# Fitting a Helical Minibinder to a DUF357 Protein

A phenylalanine stands out from one helix of the target, a DUF357 domain-containing protein from Burkholderia, and side chains from both helices of a 65-residue minibinder gather around its ring. All structures and outcomes described here come from computational prediction, so real binding may differ.

Target sequence: MRRSRMSEHVNSAIRAADELDASMRAFRYVGAIFDAIFCYLRSGTIDHSALMYLCEAGHEIAAQHSKRAIEASWDVRHDRLLESTDSQGGEG

Starting binder: MSEADKEIEEEGEKGAREVKEAYGKFRESGDFDELAEAFDSFAEIFEEIIEKLKEEEEEEEEEEE

Co-folded model of the target and the binder:
């Protein structure tokens, strides 16, 4: 029988690590798109439709991962507050 | 090469540089608020390029006829 006894602190740390890893992969994707735009323009052979599509994809990835990072920030903050037992103004 | 193409090239190069700098910096820190700000900046750069590409395509169509 698998136990759900893993502490909430360990689960929160795993989620934060997963989200950081997802953000780092997104940086790689966005960077590759910027590199592709730069290379196309320097080649002197520009397919504007391809550039537009790449930029729209890059924008979507960046916007999505900004939202995910904000949610991860809130999760980390909420877990820290719950750990500090702030119901009585912090010290208890 | 048009002025718009040159501006797009500069924005693309800026974006690529910012991503590389942010990647190395934030992998160590893990600060999600800073990650969100970096992604917002990247999105703004893409929007700028998209607008310039639309303007350039419209100008090229007008010049054809």
């Amino acid at each position: 029988m698998r136990r759900s006894r893993m502490s909430e602190h360990v689960n929160s740390a795993i989620r934060a690590a997963d989200e950081l890893d997802a953000s780092m992969r997104a940086f790689r994707y966005v960077g590759a798109i910027f590199d592709a735009i730069f290379c196309y323009l320097r080649s002197g052979t520009i397919d504007h439709s391809a550039l537009m599509y790449l930029c729209e994809a890059g924008h979507e990835i960046a916007a999505q991962h900004s939202k995910r990072a904000i949610e991860a920030s809130w999760d980390v903050r909420h877990d820290r507050l719950l750990e500090s037992t702030d119901s009585q103004g912090g010290e208890g | 090469m048009s002025e718009a193409d040159k501006e797009i090239e500069e924005e693309g190069e800026k974006g690529a540089r910012e991503v590389k700098e942010a990647y190395g910096k934030f992998r160590e820190s893990g600060d999600f608020d800073e990650l969100a700000e970096a992604f917002d900046s990247f999105a703004e750069i893409f929007e700028e390029i998209i607008e310039k590409l639309k303007e350039e395509e419209e100008e090229e169509e007008e010049e054809e006829e």

That ring is Phe27. Each candidate is compared with the parent, the best design so far, and its edits are discarded unless it becomes the new parent. Edits are always in the binder, while three-letter names denote target residues unless marked otherwise.

## Around Phe27 and Phe34

The first candidate changes glycine 15 to tryptophan, tyrosine 23 to valine and phenylalanine 39 to threonine. The glycine grazes Phe34, the tyrosine covers Met24 and Phe27, and the phenylalanine sits among Ser23, Ala26, Phe27, Ala62, His65 and Ser66. The combination is predicted to be very harmful. No reliable binding arrangement emerges, perhaps because bulk is added in a tight spot while two large contacting rings are removed.

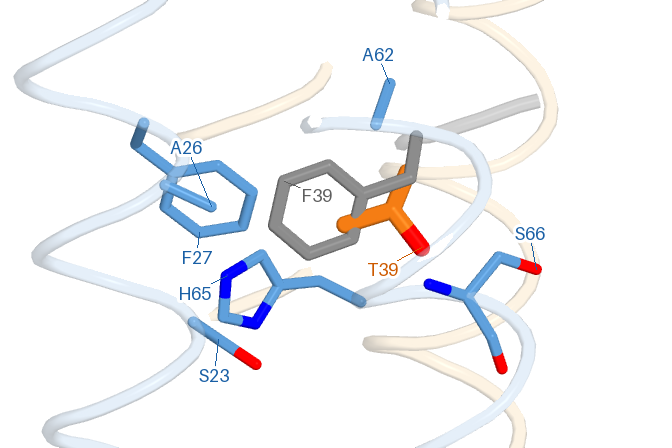
Phenylalanine 39 to threonine among target Ser23, Phe27, Ala62 and His65, with the old side chain gray, the new one orange and target residues blue. Here and below, any dashes link polar atoms that lie close in one sampled model; only those that persist from model to model count as bonds in the text.

The next changes glycine 12 to serine, just within reach of Phe34, and glutamate 57 to arginine, where there is no lasting contact. These edits are predicted to be helpful, and the candidate becomes the parent. The serine meets Phe34 and Ile37, while the arginine only brushes Ser49. A small side chain may fill a gap left by glycine, though either edit could be responsible.

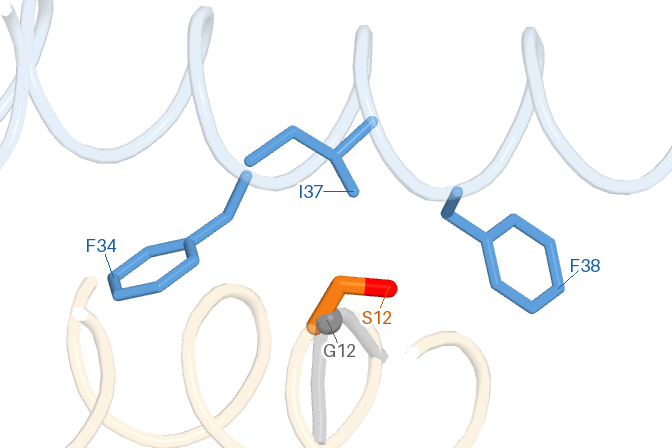
Glycine 12 to serine beside target Phe34, Ile37 and Phe38.

Serine 12 to lysine replaces that new contact, and phenylalanine 39 to alanine removes the ring lying between Phe27 and His65. The pair is predicted to be very harmful. The binder finds no dependable placement, plausibly because alanine leaves a cavity or lysine brings a long, charged chain against a hydrophobic surface.

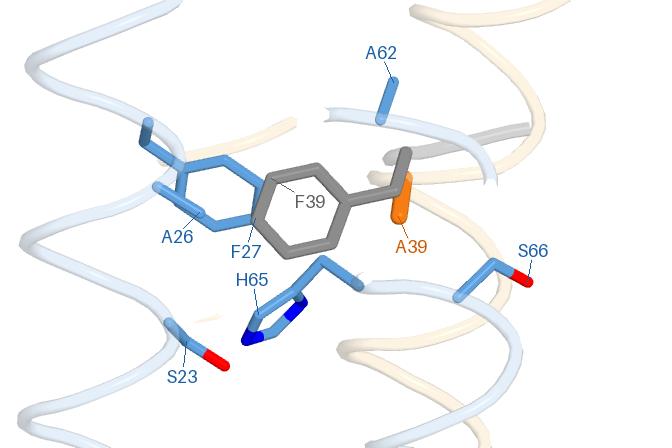
Phenylalanine 39 to alanine near target Ala26, Phe27, Ala62 and His65.

Tyrosine 23 to leucine alters the cover over Met24 and Phe27, while glutamate 56 to glutamine neutralizes a hydrogen-bond partner of His48. Together they are predicted to be harmless, and the parent stays. Leucine loses Met24 but keeps Phe27, and glutamine preserves the hydrogen bond, so neither the ring nor the charge seems essential.

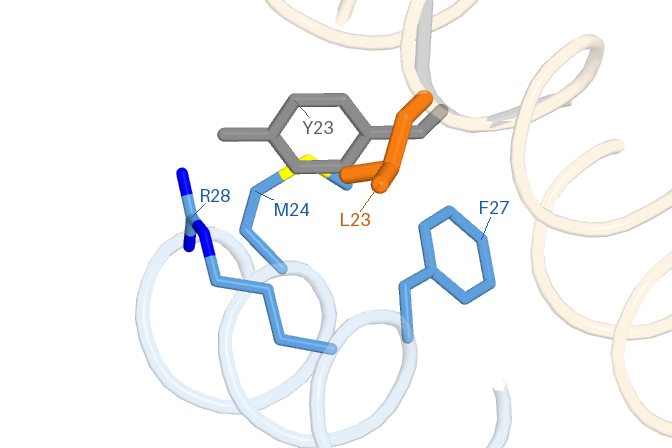
Tyrosine 23 to leucine beside target Met24, Phe27 and Arg28.

Serine 12 to glutamate and glycine 15 to alanine enlarge two residues facing Phe34, the serine also touching Ile37. The result is predicted to be very harmful. Alanine rests against Phe34 and glutamate extends to Phe38, hydrogen bonding to its backbone, but binder Asp5 loses Leu41 and His48. Crowding, or a charge among hydrophobic groups, may outweigh the added contacts.

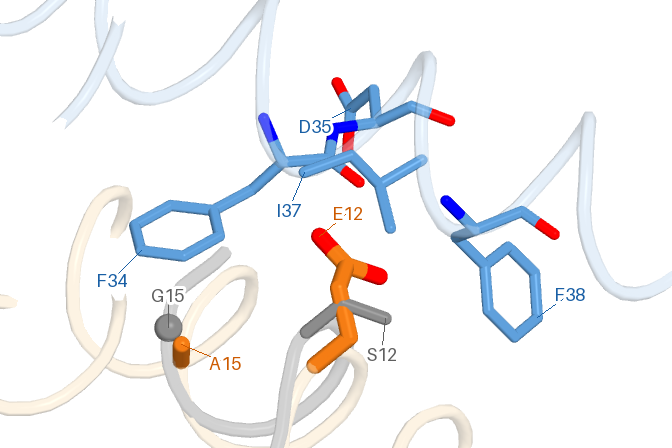
Serine 12 to glutamate and glycine 15 to alanine near target Phe34, Asp35, Ile37 and Phe38.

## From Leu41 to Phe27

Another candidate changes isoleucine 8 to serine beside Leu41, phenylalanine 42 to tyrosine against Phe27, Val30 and Phe34, and glutamate 56 to methionine at His48. This set is predicted to be harmless. Serine nearly lets go of Leu41, methionine touches His48 without a hydrogen bond, and tyrosine keeps the old ring's partners. The weakened contacts probably contribute little.

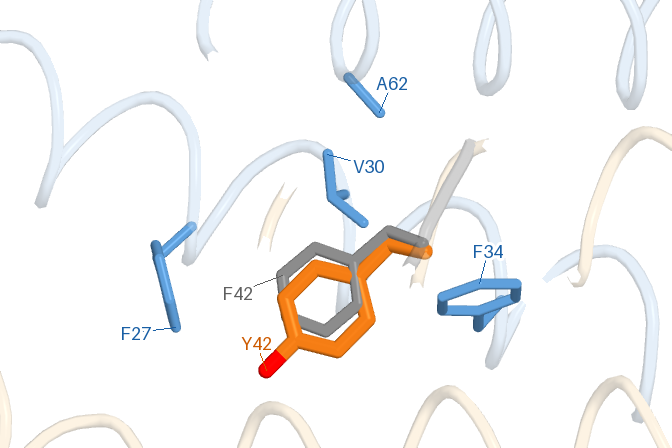
Phenylalanine 42 to tyrosine among target Phe27, Val30, Phe34 and Ala62.

Aspartate 5 to tyrosine replaces a residue that touches Leu41 and hydrogen bonds to His48. It comes with glutamate 11 to leucine, away from the target, and phenylalanine 42 to leucine, against Phe27, Val30 and Phe34. The edits are predicted to be helpful, and all pass into the new parent. Tyrosine spreads over Leu41, Ile46 and Leu51, leucine 11 stays out of contact, and leucine 42 keeps Phe27. Covering a hydrophobic patch with a ring instead of a charge is a plausible source of the gain, though it is not tested alone.

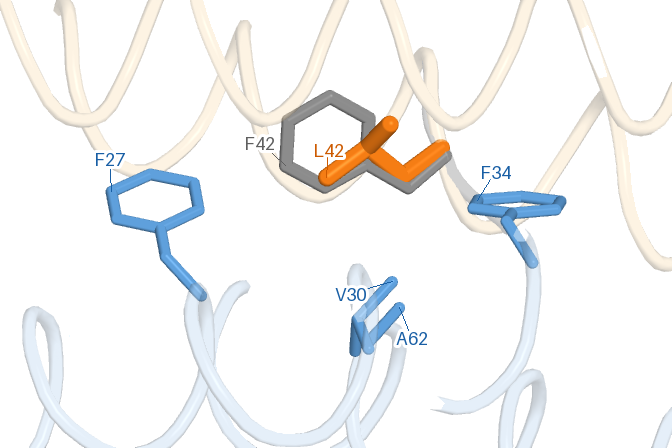
Phenylalanine 42 to leucine near target Phe27, Val30, Phe34 and Ala62.

Next come valine 19 to tryptophan, alanine 38 to leucine and isoleucine 45 to methionine. The valine nestles against Phe27, Val30, Gly31 and Phe34, the alanine touches Phe27, and the isoleucine touches Phe34. The prediction is that this is very harmful. Tryptophan hydrogen bonds to the Phe27 backbone but loses Phe34, while the other two keep their partners. Binder Asp40 also loses its bond to Ser66, suggesting that extra bulk disturbs a close fit.

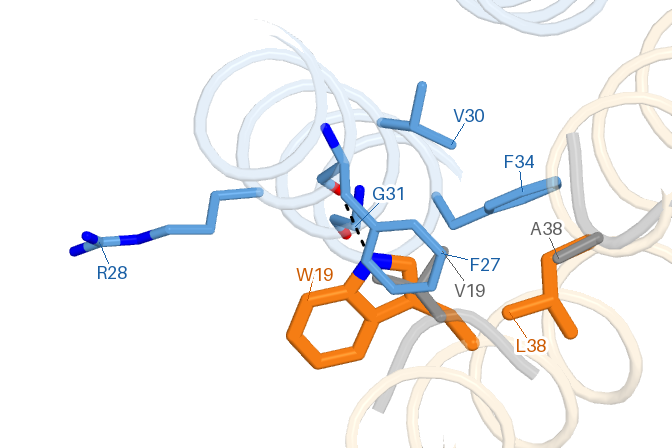
Valine 19 to tryptophan and alanine 38 to leucine around target Phe27, Val30, Gly31 and Phe34.

Phenylalanine 39 to tryptophan enlarges the ring in the pocket between Phe27 and His65, and isoleucine 45 to valine trims a contact with Phe34. This pairing is predicted to be harmful. Tryptophan additionally reaches Val30 and valine retains Phe34, but binder Phe26 and Ala38 both lose Phe27. The larger ring may push its neighbors away.

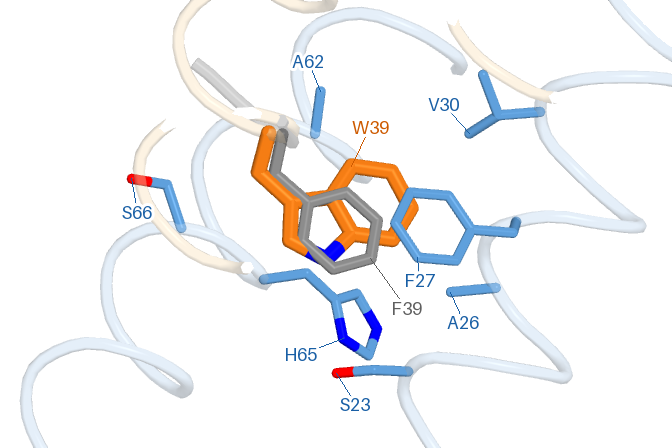
Phenylalanine 39 to tryptophan among target Phe27, Val30, Ala62 and His65.

Glutamate 9 to tyrosine replaces a residue that lies along Phe38 and Leu41 and forms a salt bridge with Arg42. Lysine 54 to proline accompanies it, at a position skimming His48 and Met52. The two are predicted to be harmful. Tyrosine keeps the same neighbors without the salt bridge, and a backbone hydrogen bond to His48 shifts from binder Leu53 to the proline. Either the lost charge pair or proline's tendency to distort helices could explain this.

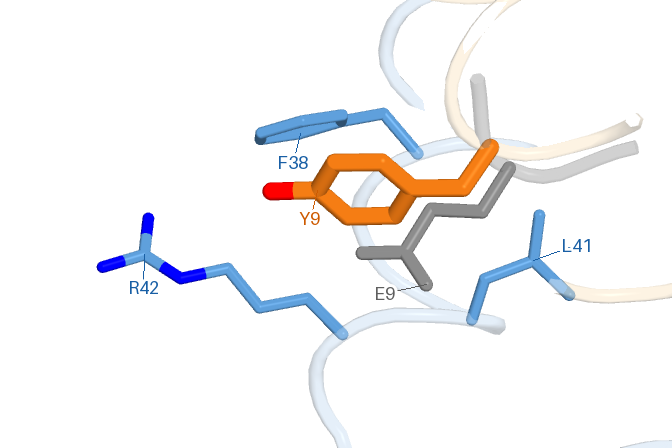
Glutamate 9 to tyrosine beside target Phe38, Leu41 and Arg42.

Isoleucine 8 to phenylalanine, at Leu41, is paired with phenylalanine 39 to tyrosine, in the pocket beside Phe27. The outcome is predicted to be very harmful. The new phenylalanine reaches Leu51 while binder Tyr5 loses Leu41, and tyrosine 39 hydrogen bonds to the backbone of Ser23 and Phe27. Those bonds may not repay the burial of a hydroxyl, or the rings at 5 and 8 may compete for space.

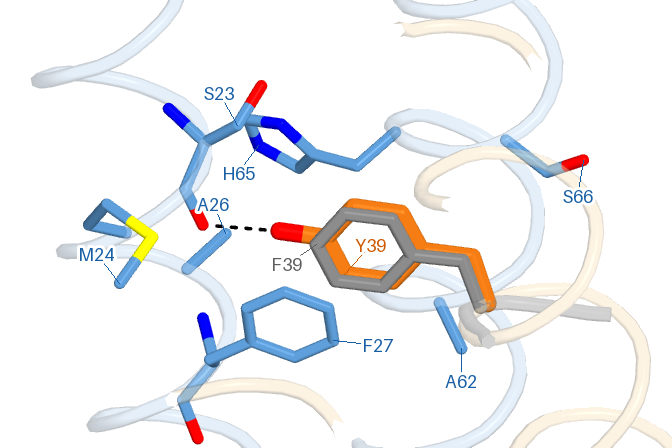
Phenylalanine 39 to tyrosine near target Ser23, Ala26, Phe27 and His65.

## The Groove between Phe34 and Cys55

One candidate changes isoleucine 8 to valine at Leu41, glutamate 13 to lysine at Phe38, and phenylalanine 46 to leucine in a groove lined by Val30, Ile33, Phe34, Cys55, Gly58 and His59. These edits are predicted to be harmless. Valine and lysine keep their partners, and leucine gives up only Val30 and Ile33. Filling that part of the groove appears optional.

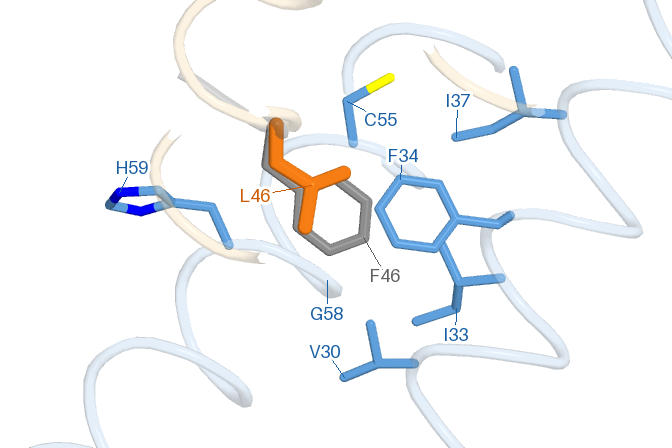
Phenylalanine 46 to leucine among target Val30, Ile33, Phe34, Cys55 and His59.

Leucine 35 to glycine removes a side chain touching Ser23 and Phe27, while isoleucine 49 to methionine lengthens one touching Cys55. The pair is predicted to be helpful and gives a new parent. Glycine makes little contact, but methionine spans Phe34, Ile37 and Cys55. Its flexible, unbranched chain probably suits the groove, although the space freed at 35 may also matter, since binder Phe26 now reaches Ser23.

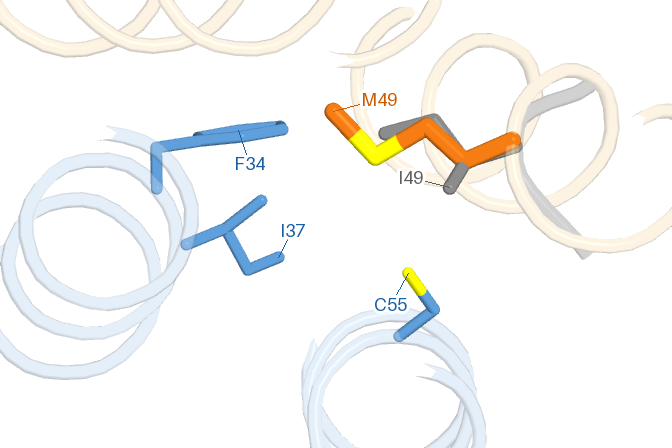
Isoleucine 49 to methionine beside target Phe34, Ile37 and Cys55.

Methionine 49 to tyrosine alters that span, and leucine 53 to histidine replaces a residue touching His48, Leu51 and Met52. Together they are predicted to be very harmful. Tyrosine keeps only Cys55, and histidine loses Leu51 and the backbone hydrogen bond to His48. Rigid, more polar rings seem to fit this stretch less well than aliphatic chains.

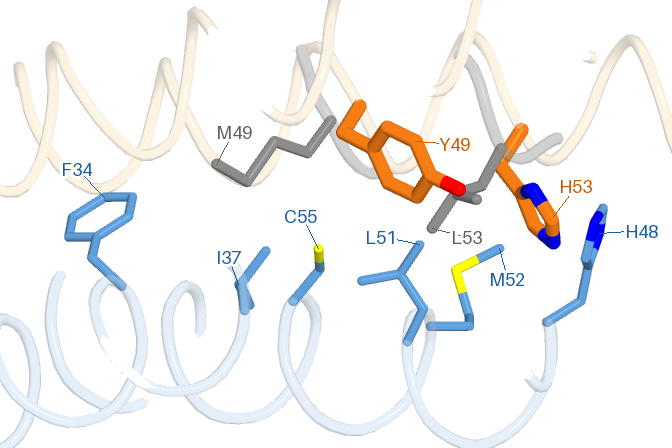
Methionine 49 to tyrosine and leucine 53 to histidine near target Phe34, Ile37, His48, Leu51 and Cys55.

## Near Ser66 and His59

Phenylalanine 39 to leucine shrinks the occupant of the pocket beside Phe27, and aspartate 40 to serine shortens a hydrogen-bond partner of Ser66. The combination is predicted to be harmless. Leucine retains Phe27, His65 and Ser66, while serine drops the hydrogen bond. A medium-sized hydrophobic side chain apparently suffices at 39.

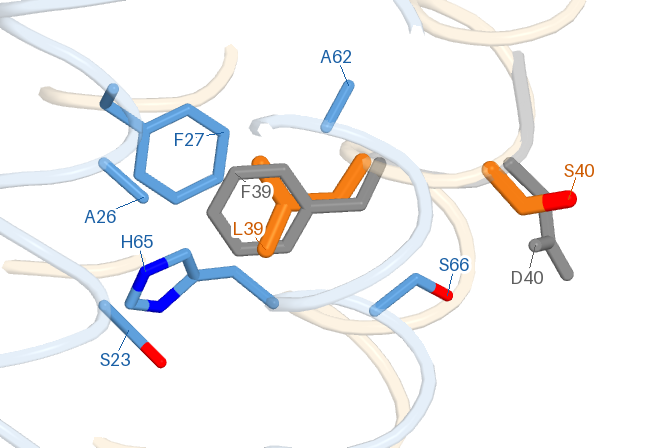
Phenylalanine 39 to leucine and aspartate 40 to serine near target Phe27, His65 and Ser66.

Aspartate 40 to glutamate lengthens the same partner of Ser66, and phenylalanine 46 to aspartate puts a charge in the groove running from Val30 to His59. This too is predicted to be harmless. Glutamate loses the bond to Ser66, while aspartate stays near Phe34 and Gly58 and hydrogen bonds to the His59 backbone. The contacts do not readily explain why losing so much hydrophobic packing is tolerated.

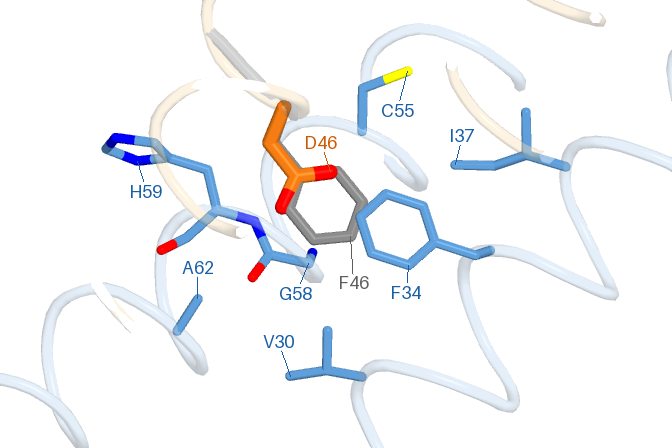
Phenylalanine 46 to aspartate near target Phe34, Gly58 and His59.

## The Rim at Leu41, Arg42 and Met24

Isoleucine 8 to threonine, against Leu41, comes with lysine 54 to glutamate, at the fringe of Met52. The edits are predicted to be harmless. Threonine keeps Leu41 and glutamate settles against Met52, as might be expected of peripheral positions that tolerate polar groups.

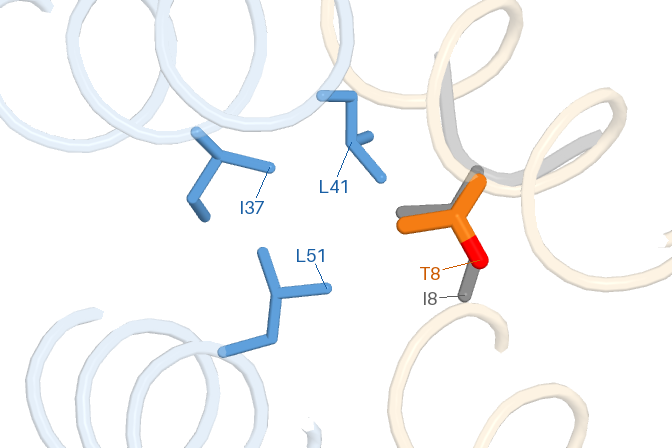
Isoleucine 8 to threonine near target Ile37, Leu41 and Leu51.

A further candidate combines glutamate 9 to tyrosine, at Phe38 and Arg42, with arginine 27 to tyrosine, at Met24, and phenylalanine 39 to tryptophan, beside Phe27. The set is predicted to be harmful. Tyrosine 9 gains Leu41 but forfeits the salt bridge, tyrosine 27 keeps Met24, and tryptophan trades Ser23 for Val30. The edits at 9 and 39 have each appeared in another harmful candidate, which casts suspicion on both without isolating either.

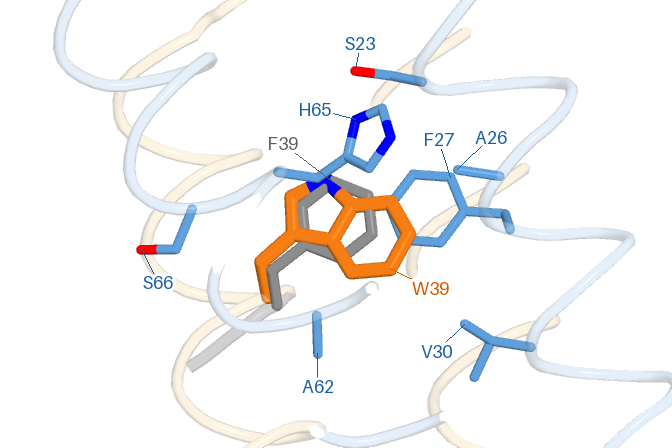
Phenylalanine 39 to tryptophan among target Ala26, Phe27, Val30 and His65.

## The Whole Interface

The best design carries the binder residues Tyr5, Leu11, Ser12, Gly35, Leu42, Met49 and Arg57 in place of the originals. It has a confidently modelled interface and is predicted to be far better than the start.

Final binder: MSEAYKEIEELSEKGAREVKEAYGKFRESGDFDEGAEAFDSLAEIFEEMIEKLKEEREEEEEEEE

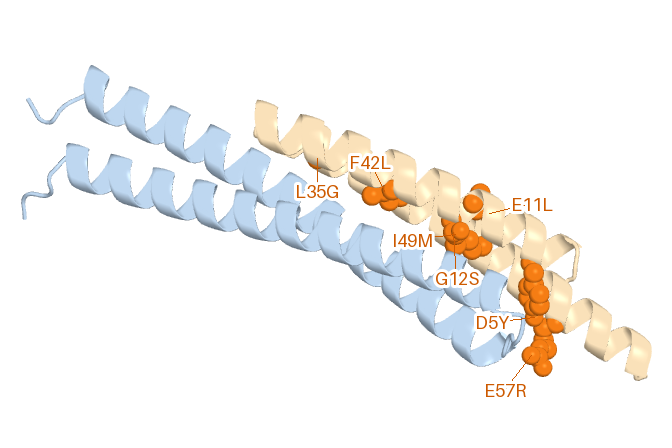
The final complex, with the target pale blue, the binder pale orange and the side chains that differ from the start as orange spheres.

The predictions favor close hydrophobic packing around the target's Phe27 and Phe34, with the caution that every candidate combines edits. At binder position 39 they favor phenylalanine or leucine, since candidates with alanine, threonine, tyrosine or tryptophan there all fare worse. They also favor valine at 19 and small residues at 12, 15 and 38. Flexible methionine at 49 and leucine at 53 suit the surface from Ile37 to Leu51 and Cys55, while tyrosine at 5 covers Leu41, Ile46 and Leu51. Glutamate at 9, paired with Arg42, appears worth keeping.

Binder positions 40, 46 and 56 are more forgiving, as is 8 when its side chain stays modest in size. The predictions argue against bulk where the helices fit tightly, long charged side chains at 12, polar rings at 49 and 53, and proline within the second helix.